The binder covered a largely helical patch on an HPr domain-containing protein, together with the loops bordering it. It was an 83-residue minibinder that faced this surface with its first two helices. All structures and outcomes here were computed rather than measured, with each edit judged by how a structure prediction model rated the interface.

Target sequence: MVSYKIMLNTINDVKNFVNIVSKYEFEVDLTSGRYVIDAKSIMGIFSLDLSKPIRLDAQCDANSKFIEEIKPFIVE

Starting binder, the first working design: SEANMRFFLDIVRELEVQAEYFAAGDFGKLVFSKEQLVRRYKNLHHFFGQLVAEAKNPSPIEKQLLRETRETLDRIKAALESQ

Co-folded model of the target and the binder:
């Protein structure tokens, strides 16, 4: 499992992020405060406070290409 | 771009369905609480502002999509305030 902090600042960010996550079979969860949602759900993403960094947890190896693809969104 | 505006309008229309259930008092059909609906509205309103600011010299189709999106967001706000 890998964990990062991400920011989704624009509609393009949300669209591109969901497209990336949806290519993979492993679970990706987003957490903001007490809310945990499936990162593959666009409506779930919009239930989070997007004005501040969101915790991402992915059930993948640290060597996965997924990590390189989401790098533009990582803030830590 | 036109594609991003269509994508965004689809999302806003999905929220409108939930907001209409809320305004009608049809709470058995709601998936989200009022607080969750308001949070979604605030997020979409914020992103709409970015979409408008990025649309320099919008085409007639883009103007129509932005107008429909604004009107839908206004209806959502009114629906959420009705209860």
């Amino acid at each position: 499992m890998v964990s990062y902090k991400i920011m989704l600042n624009t509609i393009n960010d949300v669209k591109n992020f969901v497209n990336i996550v949806s290519k993979y079979e492993f679970e990706v969860d987003l957490t903001s405060g007490r809310y945990v949602i499936d990162a593959k759900s666009i409506m779930g993403i919009f239930s989070l406070d997007l004005s501040k960094p969101i915790r991402l947890d992915a059930q993948c190896d640290a060597n996965s290409k997924f990590i390189e693809e989401i790098k533009p969104f990582i803030v830590e | 771009s036109e594609a991003n505006m269509r994508f965004f309008l689809d999302i806003v229309r999905e929220l409108e369905v939930q907001a209409e259930y809320f305004a009608a008092g049809d709470f058995g059909k709601l998936v989200f609480s009022k607080e969750q609906l308001v949070r979604r509205y605030k997020n979409l309103h914020h992103f709409f502002g970015q979409l408008v600011a990025e649309a320099k010299n919008p085409s007639p189709i883009e103007k129509q999509l932005l107008r429909e999106t604004r009107e839908t967001l206004d209806r959502i706000k009114a629906a959420l305030e009705s209860q």

## Mutant 1: Arg40Ile

Arg40Ile, in the binder's second helix, was predicted to be very helpful and became the working design. The arginine had lain against target Met43, Phe46 and Ser47, hydrogen-bonding to the Met43 backbone. Isoleucine gave up that bond but kept the same neighbours, and binder Glu14 and Leu15 now reached Met43 too. A compact hydrocarbon probably suited this greasy patch better than a long, charged side chain.

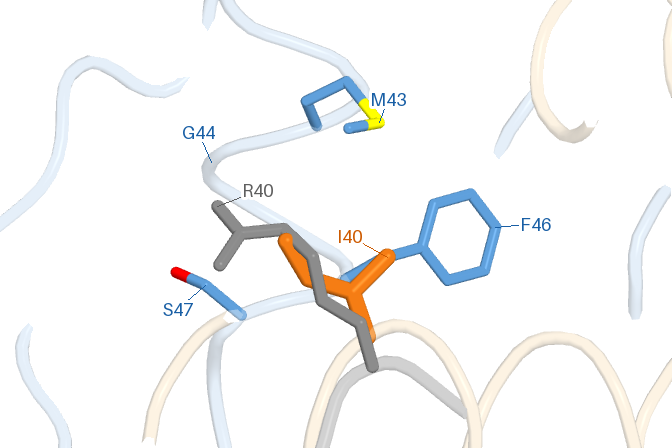
Arg40Ile beside target Met43, Gly44, Phe46 and Ser47, with the old side chain in gray, the new one in orange and target residues in blue. These views use one predicted model apiece and draw its polar contacts as dashes; some don't hold up in repeat predictions, and the text doesn't count them.

## Mutant 2: Phe8Leu

The predicted effect of Phe8Leu, in the first helix, was positive, and the edit was carried forward. Both side chains rested on target Ile11. Binder Asn4 traded its hydrogen bond to target Asn12 for packing against that residue and Ile11, while binder Phe47 reached target Val14. The smaller leucine may have let its neighbours settle more closely.

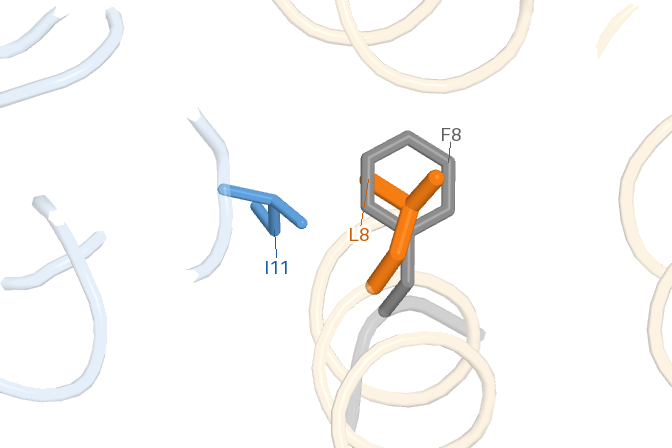
Phe8Leu beside target Ile11.

## Mutant 3: Glu14Lys

Glu14Lys was predicted to be harmless but no improvement, and was not kept. Glutamate in the first helix had leaned on target Met43, which lysine only grazed. Indifference to a charge reversal suggested that neither the charge nor this contact mattered much.

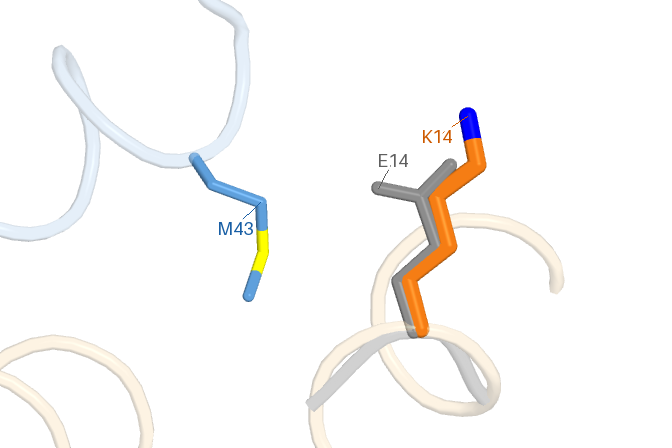
Glu14Lys next to target Met43.

## Mutant 4: Leu15Phe/His45Lys

Together, Leu15Phe/His45Lys had a neutral predicted effect, leaving the working design unchanged. Phenylalanine in the first helix met target Met43 as leucine had, while position 45 in the second helix made no lasting target contact with either side chain. Added contacts elsewhere, including binder Phe32 with target Ser47 and binder Gln36 with target Tyr35, brought no net benefit.

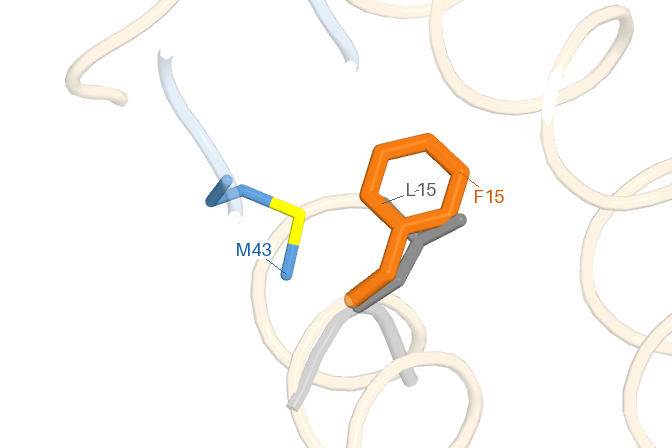
Leu15Phe alongside target Met43.

## Mutant 5: Leu44Trp

Leu44Trp was predicted to destabilize the complex severely and was dropped. From the second helix, tryptophan still touched target Phe46, as leucine had, but binder Ile11 lost its hold on that ring. The bulky indole probably disturbed the packing around Phe46, and contacts gained elsewhere did not compensate.

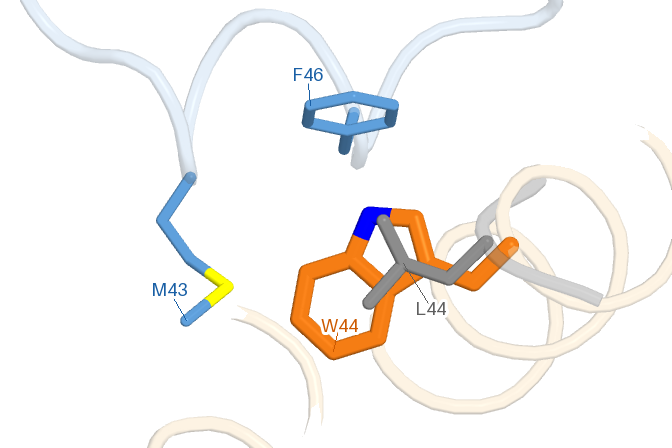
Leu44Trp with target Met43 and Phe46.

## Mutant 6: Asn43Tyr

Asn43Tyr, in the second helix, was predicted to be highly damaging and was set aside. Asparagine had hydrogen-bonded to the backbone of target Phe46 and Leu48 while touching Leu50. Tyrosine lay against Phe46 and Leu50 and bonded to the Leu50 backbone instead, and binder Asn4 and Phe47 each lost some packing. The short amide seemed matched to the backbone where the target helix gave way to a loop, a geometry that a long phenol could hardly copy.

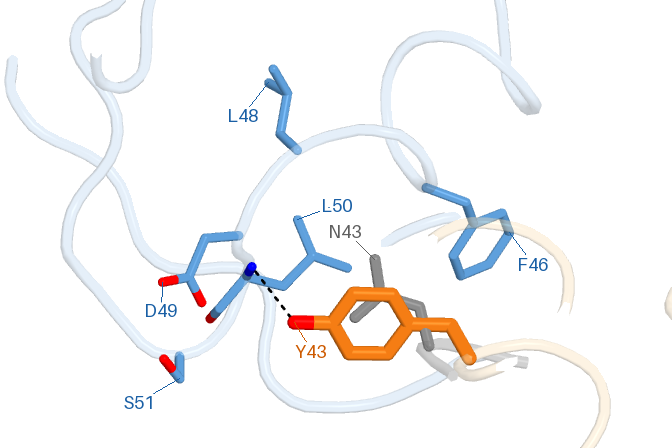
Asn43Tyr among target Phe46, Leu48, Asp49, Leu50 and Ser51.

## Mutant 7: Glu35Arg/Leu51Ser

The second-helix pair Glu35Arg/Leu51Ser was predicted to be tolerated, without gain, and was not adopted. Glutamate's hydrogen bond to target Tyr35 gave way to a glancing contact, and serine scarcely reached target Ile11, where leucine had packed. Neither original interaction appeared essential.

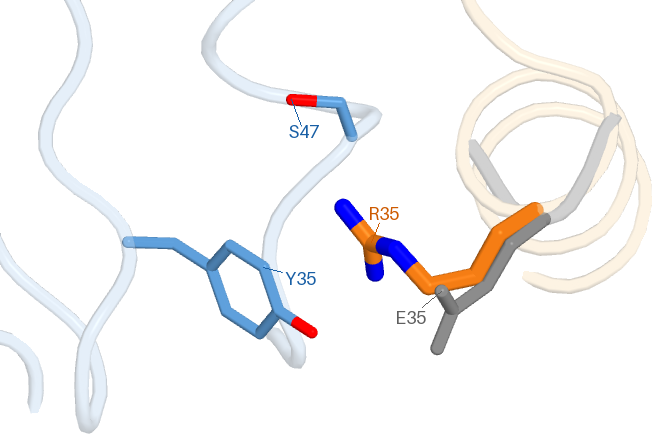
Glu35Arg near target Tyr35 and Ser47.

## Mutant 8: Phe7Tyr

Phe7Tyr made no appreciable difference to the prediction, so phenylalanine stayed. That first-helix ring had covered target Ile11, Val14, Lys15 and Ile42, whereas tyrosine retained Ile11 and Lys15. The hydroxyl may have nudged the ring away from the more hydrophobic side of the site while preserving enough packing.

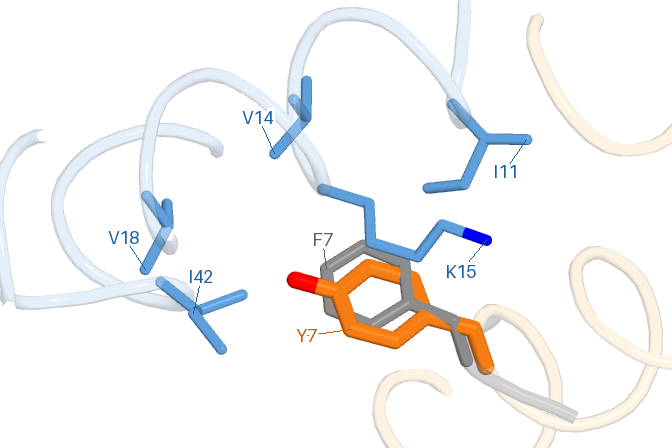
Phe7Tyr with target Ile11, Val14, Lys15, Val18 and Ile42.

## Mutant 9: Ile11Glu

For Ile11Glu, in the binder's first helix, the predicted effect was strongly negative, and the edit was discarded. Isoleucine had sat against target Ile42 and Phe46, while glutamate met Ile42 and Met43, with the binder in a shifted pose. Binder Asn4 left target Ile11, Asn12 and Lys15 and bonded to Asn19. The cost of burying a carboxylate against hydrophobic side chains was a likely cause.

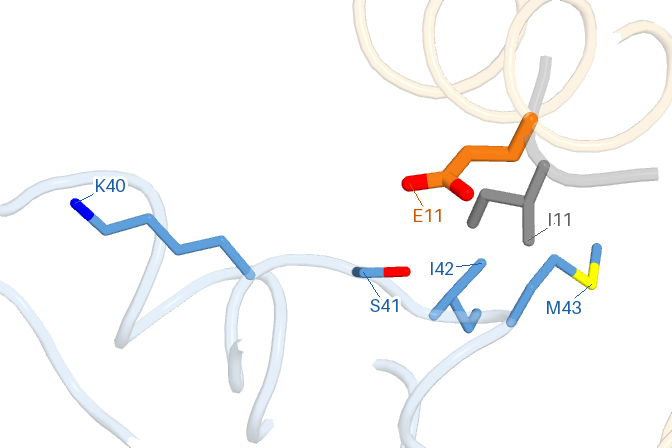
Ile11Glu, with the old binder superimposed on the new pose, beside target Lys40, Ser41, Ile42 and Met43.

## Mutant 10: Leu51Val

Leu51Val was predicted to be harmless, though no better, and the working design stood. The shorter valine only brushed target Ile11. As with serine earlier, loosening this second-helix contact seemed to cost little.

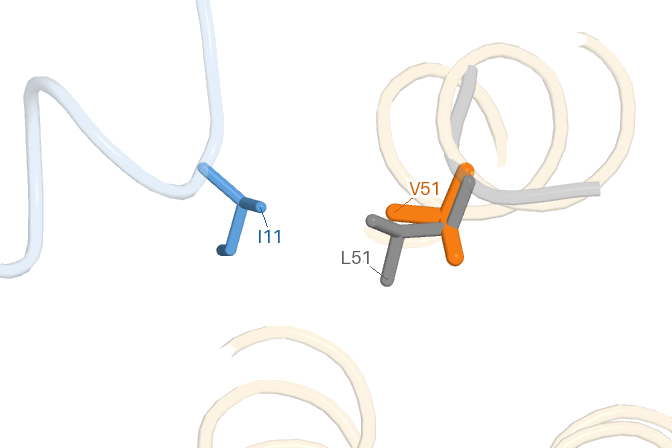
Leu51Val near target Ile11.

## Mutant 11: Phe47Asn

Phe47Asn was predicted to be harmful and was not retained. From the second helix, phenylalanine had spanned target Asn9, Thr10, Ile11, Val14, Phe46 and Leu50. Asparagine held only Ile11, adding a hydrogen bond to its backbone, and binder Gln50 lost its bond to the target Asn9 backbone. The new polar contact apparently could not replace the ring's broad coverage.

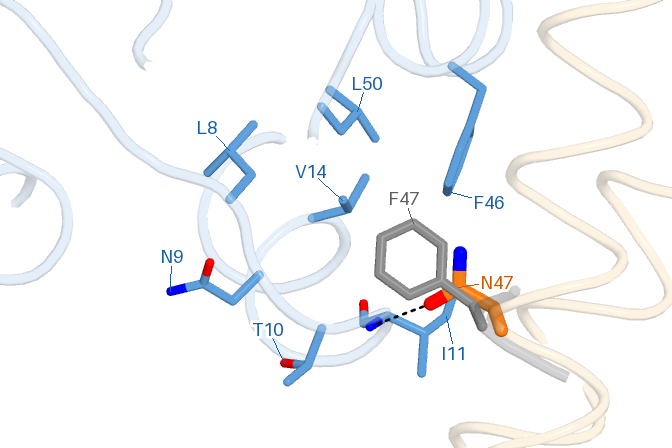
Phe47Asn among target Leu8, Asn9, Thr10, Ile11, Val14, Phe46 and Leu50.

## Mutant 12: Leu15Ile

Leu15Ile had a negative predicted effect, so leucine remained. Either isomer touched target Met43, which now gained binder Ile11 as a partner and lost binder Ile40. Since phenylalanine had been tolerated here in a paired edit, branching close to the helix backbone may have been the trouble, though the contacts did not settle it.

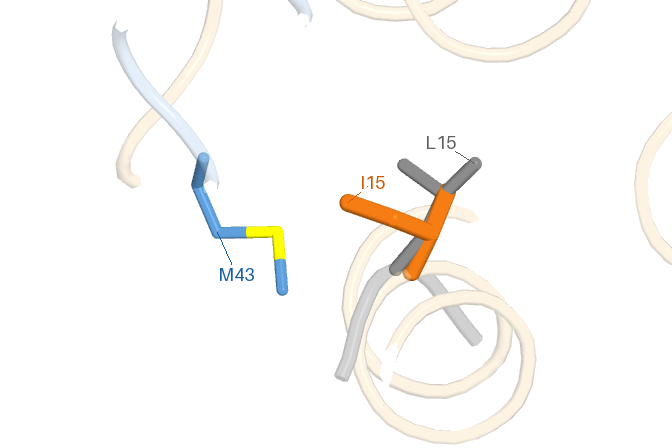
Leu15Ile beside target Met43.

## Mutant 13: Asn43Phe

Asn43Phe was predicted to destabilize the complex greatly and went no further. The ring rested on target Asp49 and Leu50 but could not replace the hydrogen bonds to the Phe46 and Leu48 backbone. Both aromatic replacements thus pointed to the value of those bonds, although their bulk may also have counted against them.

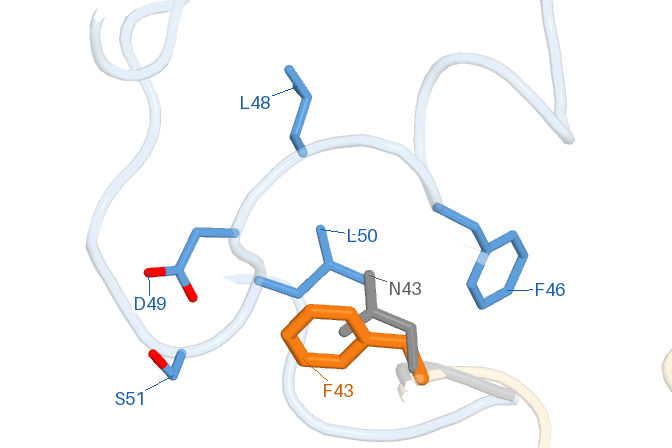
Asn43Phe with target Phe46, Leu48, Asp49, Leu50 and Ser51.

## Mutant 14: Ile11Met/Ile40Phe

Ile11Met/Ile40Phe was predicted to be tolerated but offered no advantage, and neither edit was kept. Methionine retained target Phe46 and lost Ile42, while phenylalanine retained Met43 and Phe46 and lost Ser47. Binder Phe7 also reached Phe46. The patch seemed able to accommodate a different hydrophobic arrangement, though opposing effects could have cancelled.

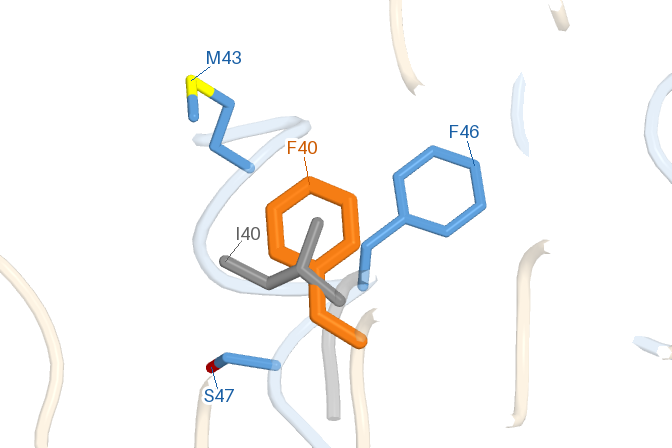
Ile40Phe next to target Met43, Phe46 and Ser47.

## Mutant 15: Ile11Ser/Phe32Trp

Ile11Ser/Phe32Trp was predicted to be advantageous, and both edits entered the working design. Serine still touched target Phe46 but no longer Ile42. In a binder loop, tryptophan extended phenylalanine's contact with target Met43 to Gly44, while binder Leu15 drew away from Met43. A broad ring may fit well over glycine, and a small neutral serine may avoid the penalty glutamate paid, but neither edit was tested alone, so the gain belonged to the pair.

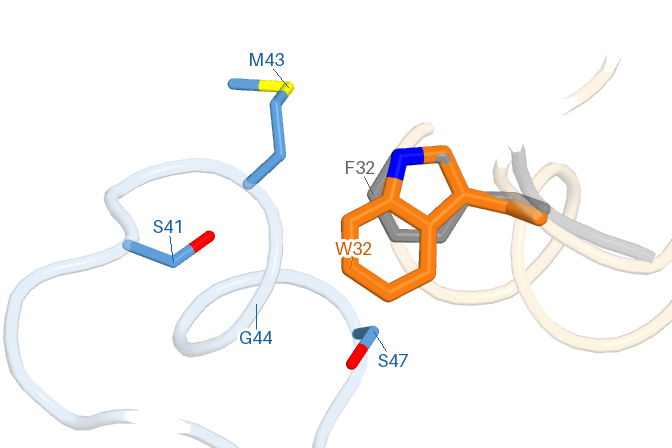
Phe32Trp with target Ser41, Met43, Gly44 and Ser47.

## Mutant 16: Glu35Asp/Arg39Asp

The predicted effect of Glu35Asp/Arg39Asp, both in the second helix, was negative, and the pair was rejected. In the working design, binder Glu35 formed a salt bridge with target Arg34, and binder Arg39 lay along target Ser47, Leu48 and Asp49. Asp35 had no persistent contact, and Asp39 merely skimmed target Phe46 and Ser47. Shorter reach, or added negative charge near target Asp49, could have been responsible, but the two edits could not be separated.

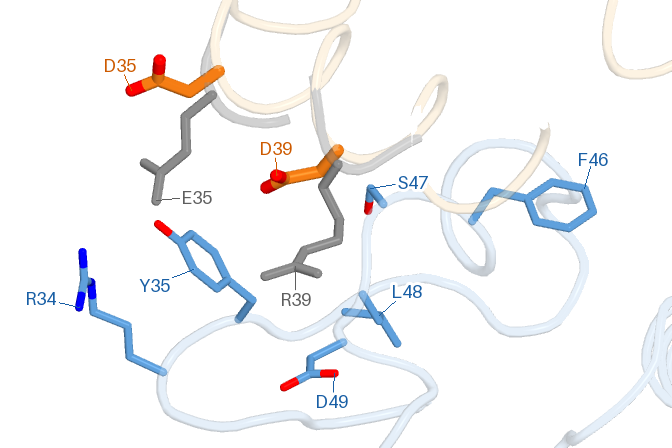
Glu35Asp/Arg39Asp near target Arg34, Tyr35, Phe46, Ser47, Leu48 and Asp49.

## Mutant 17: Phe47Trp

Phe47Trp was predicted to be very harmful and was not adopted. Tryptophan kept all of phenylalanine's partners except target Val14, but binder Leu8 parted from target Ile11, and binder Gln50 lost its bond to the target Asn9 backbone. The larger ring may have wedged the surfaces apart. Taken with the asparagine result, this suggested a hydrophobic site sized for phenylalanine.

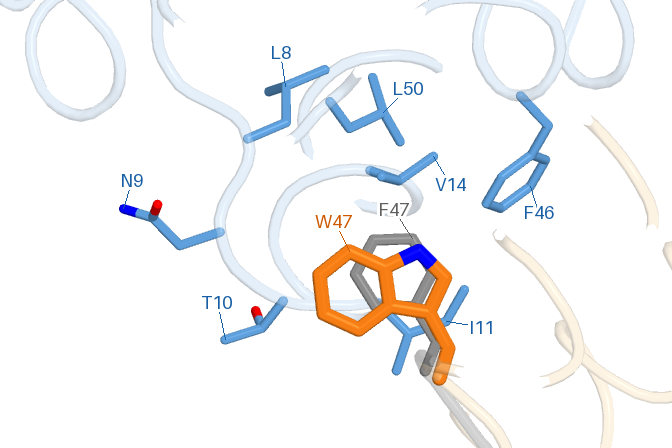
Phe47Trp among target Leu8, Asn9, Thr10, Ile11, Val14, Phe46 and Leu50.

## The final design

The best design overall came from mutant 15 and carried Phe8Leu/Ile11Ser/Phe32Trp/Arg40Ile. Together these edits were predicted to stabilize the complex greatly relative to the start, and the interface was modelled with confidence.

Final binder sequence: SEANMRFLLDSVRELEVQAEYFAAGDFGKLVWSKEQLVRIYKNLHHFFGQLVAEAKNPSPIEKQLLRETRETLDRIKAALESQ

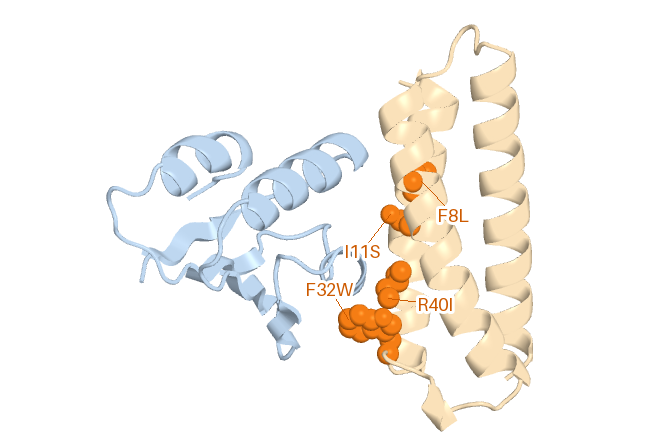
The whole final complex, with the target in pale blue, the binder in pale orange and side chains that differ from the start as orange spheres.

## What this target wants from a binder

The predictions favored close hydrophobic packing around target Ile11, Met43 and Phe46. On the binder, that meant phenylalanine at 47, leucine at 44, leucine rather than phenylalanine at 8, and a hydrophobic residue such as isoleucine rather than arginine at 40. Position 7 accepted either phenylalanine or tyrosine. The clearest polar preference was binder Asn43, bonded to the backbone of target Phe46 and Leu48. Binder Ser11 and Trp32 were favored as a pair, as were Glu35 and Arg39 over two aspartates, while positions 14, 45 and 51 tolerated the changes tried.

The predictions argued against tryptophan at binder positions 44 and 47, a small polar residue at 47, aromatic rings at 43, a negative charge at 11 and isoleucine at 15. At the centre of this interface, they favored side chains that fitted the available space and preserved the hydrogen bonds to the target backbone.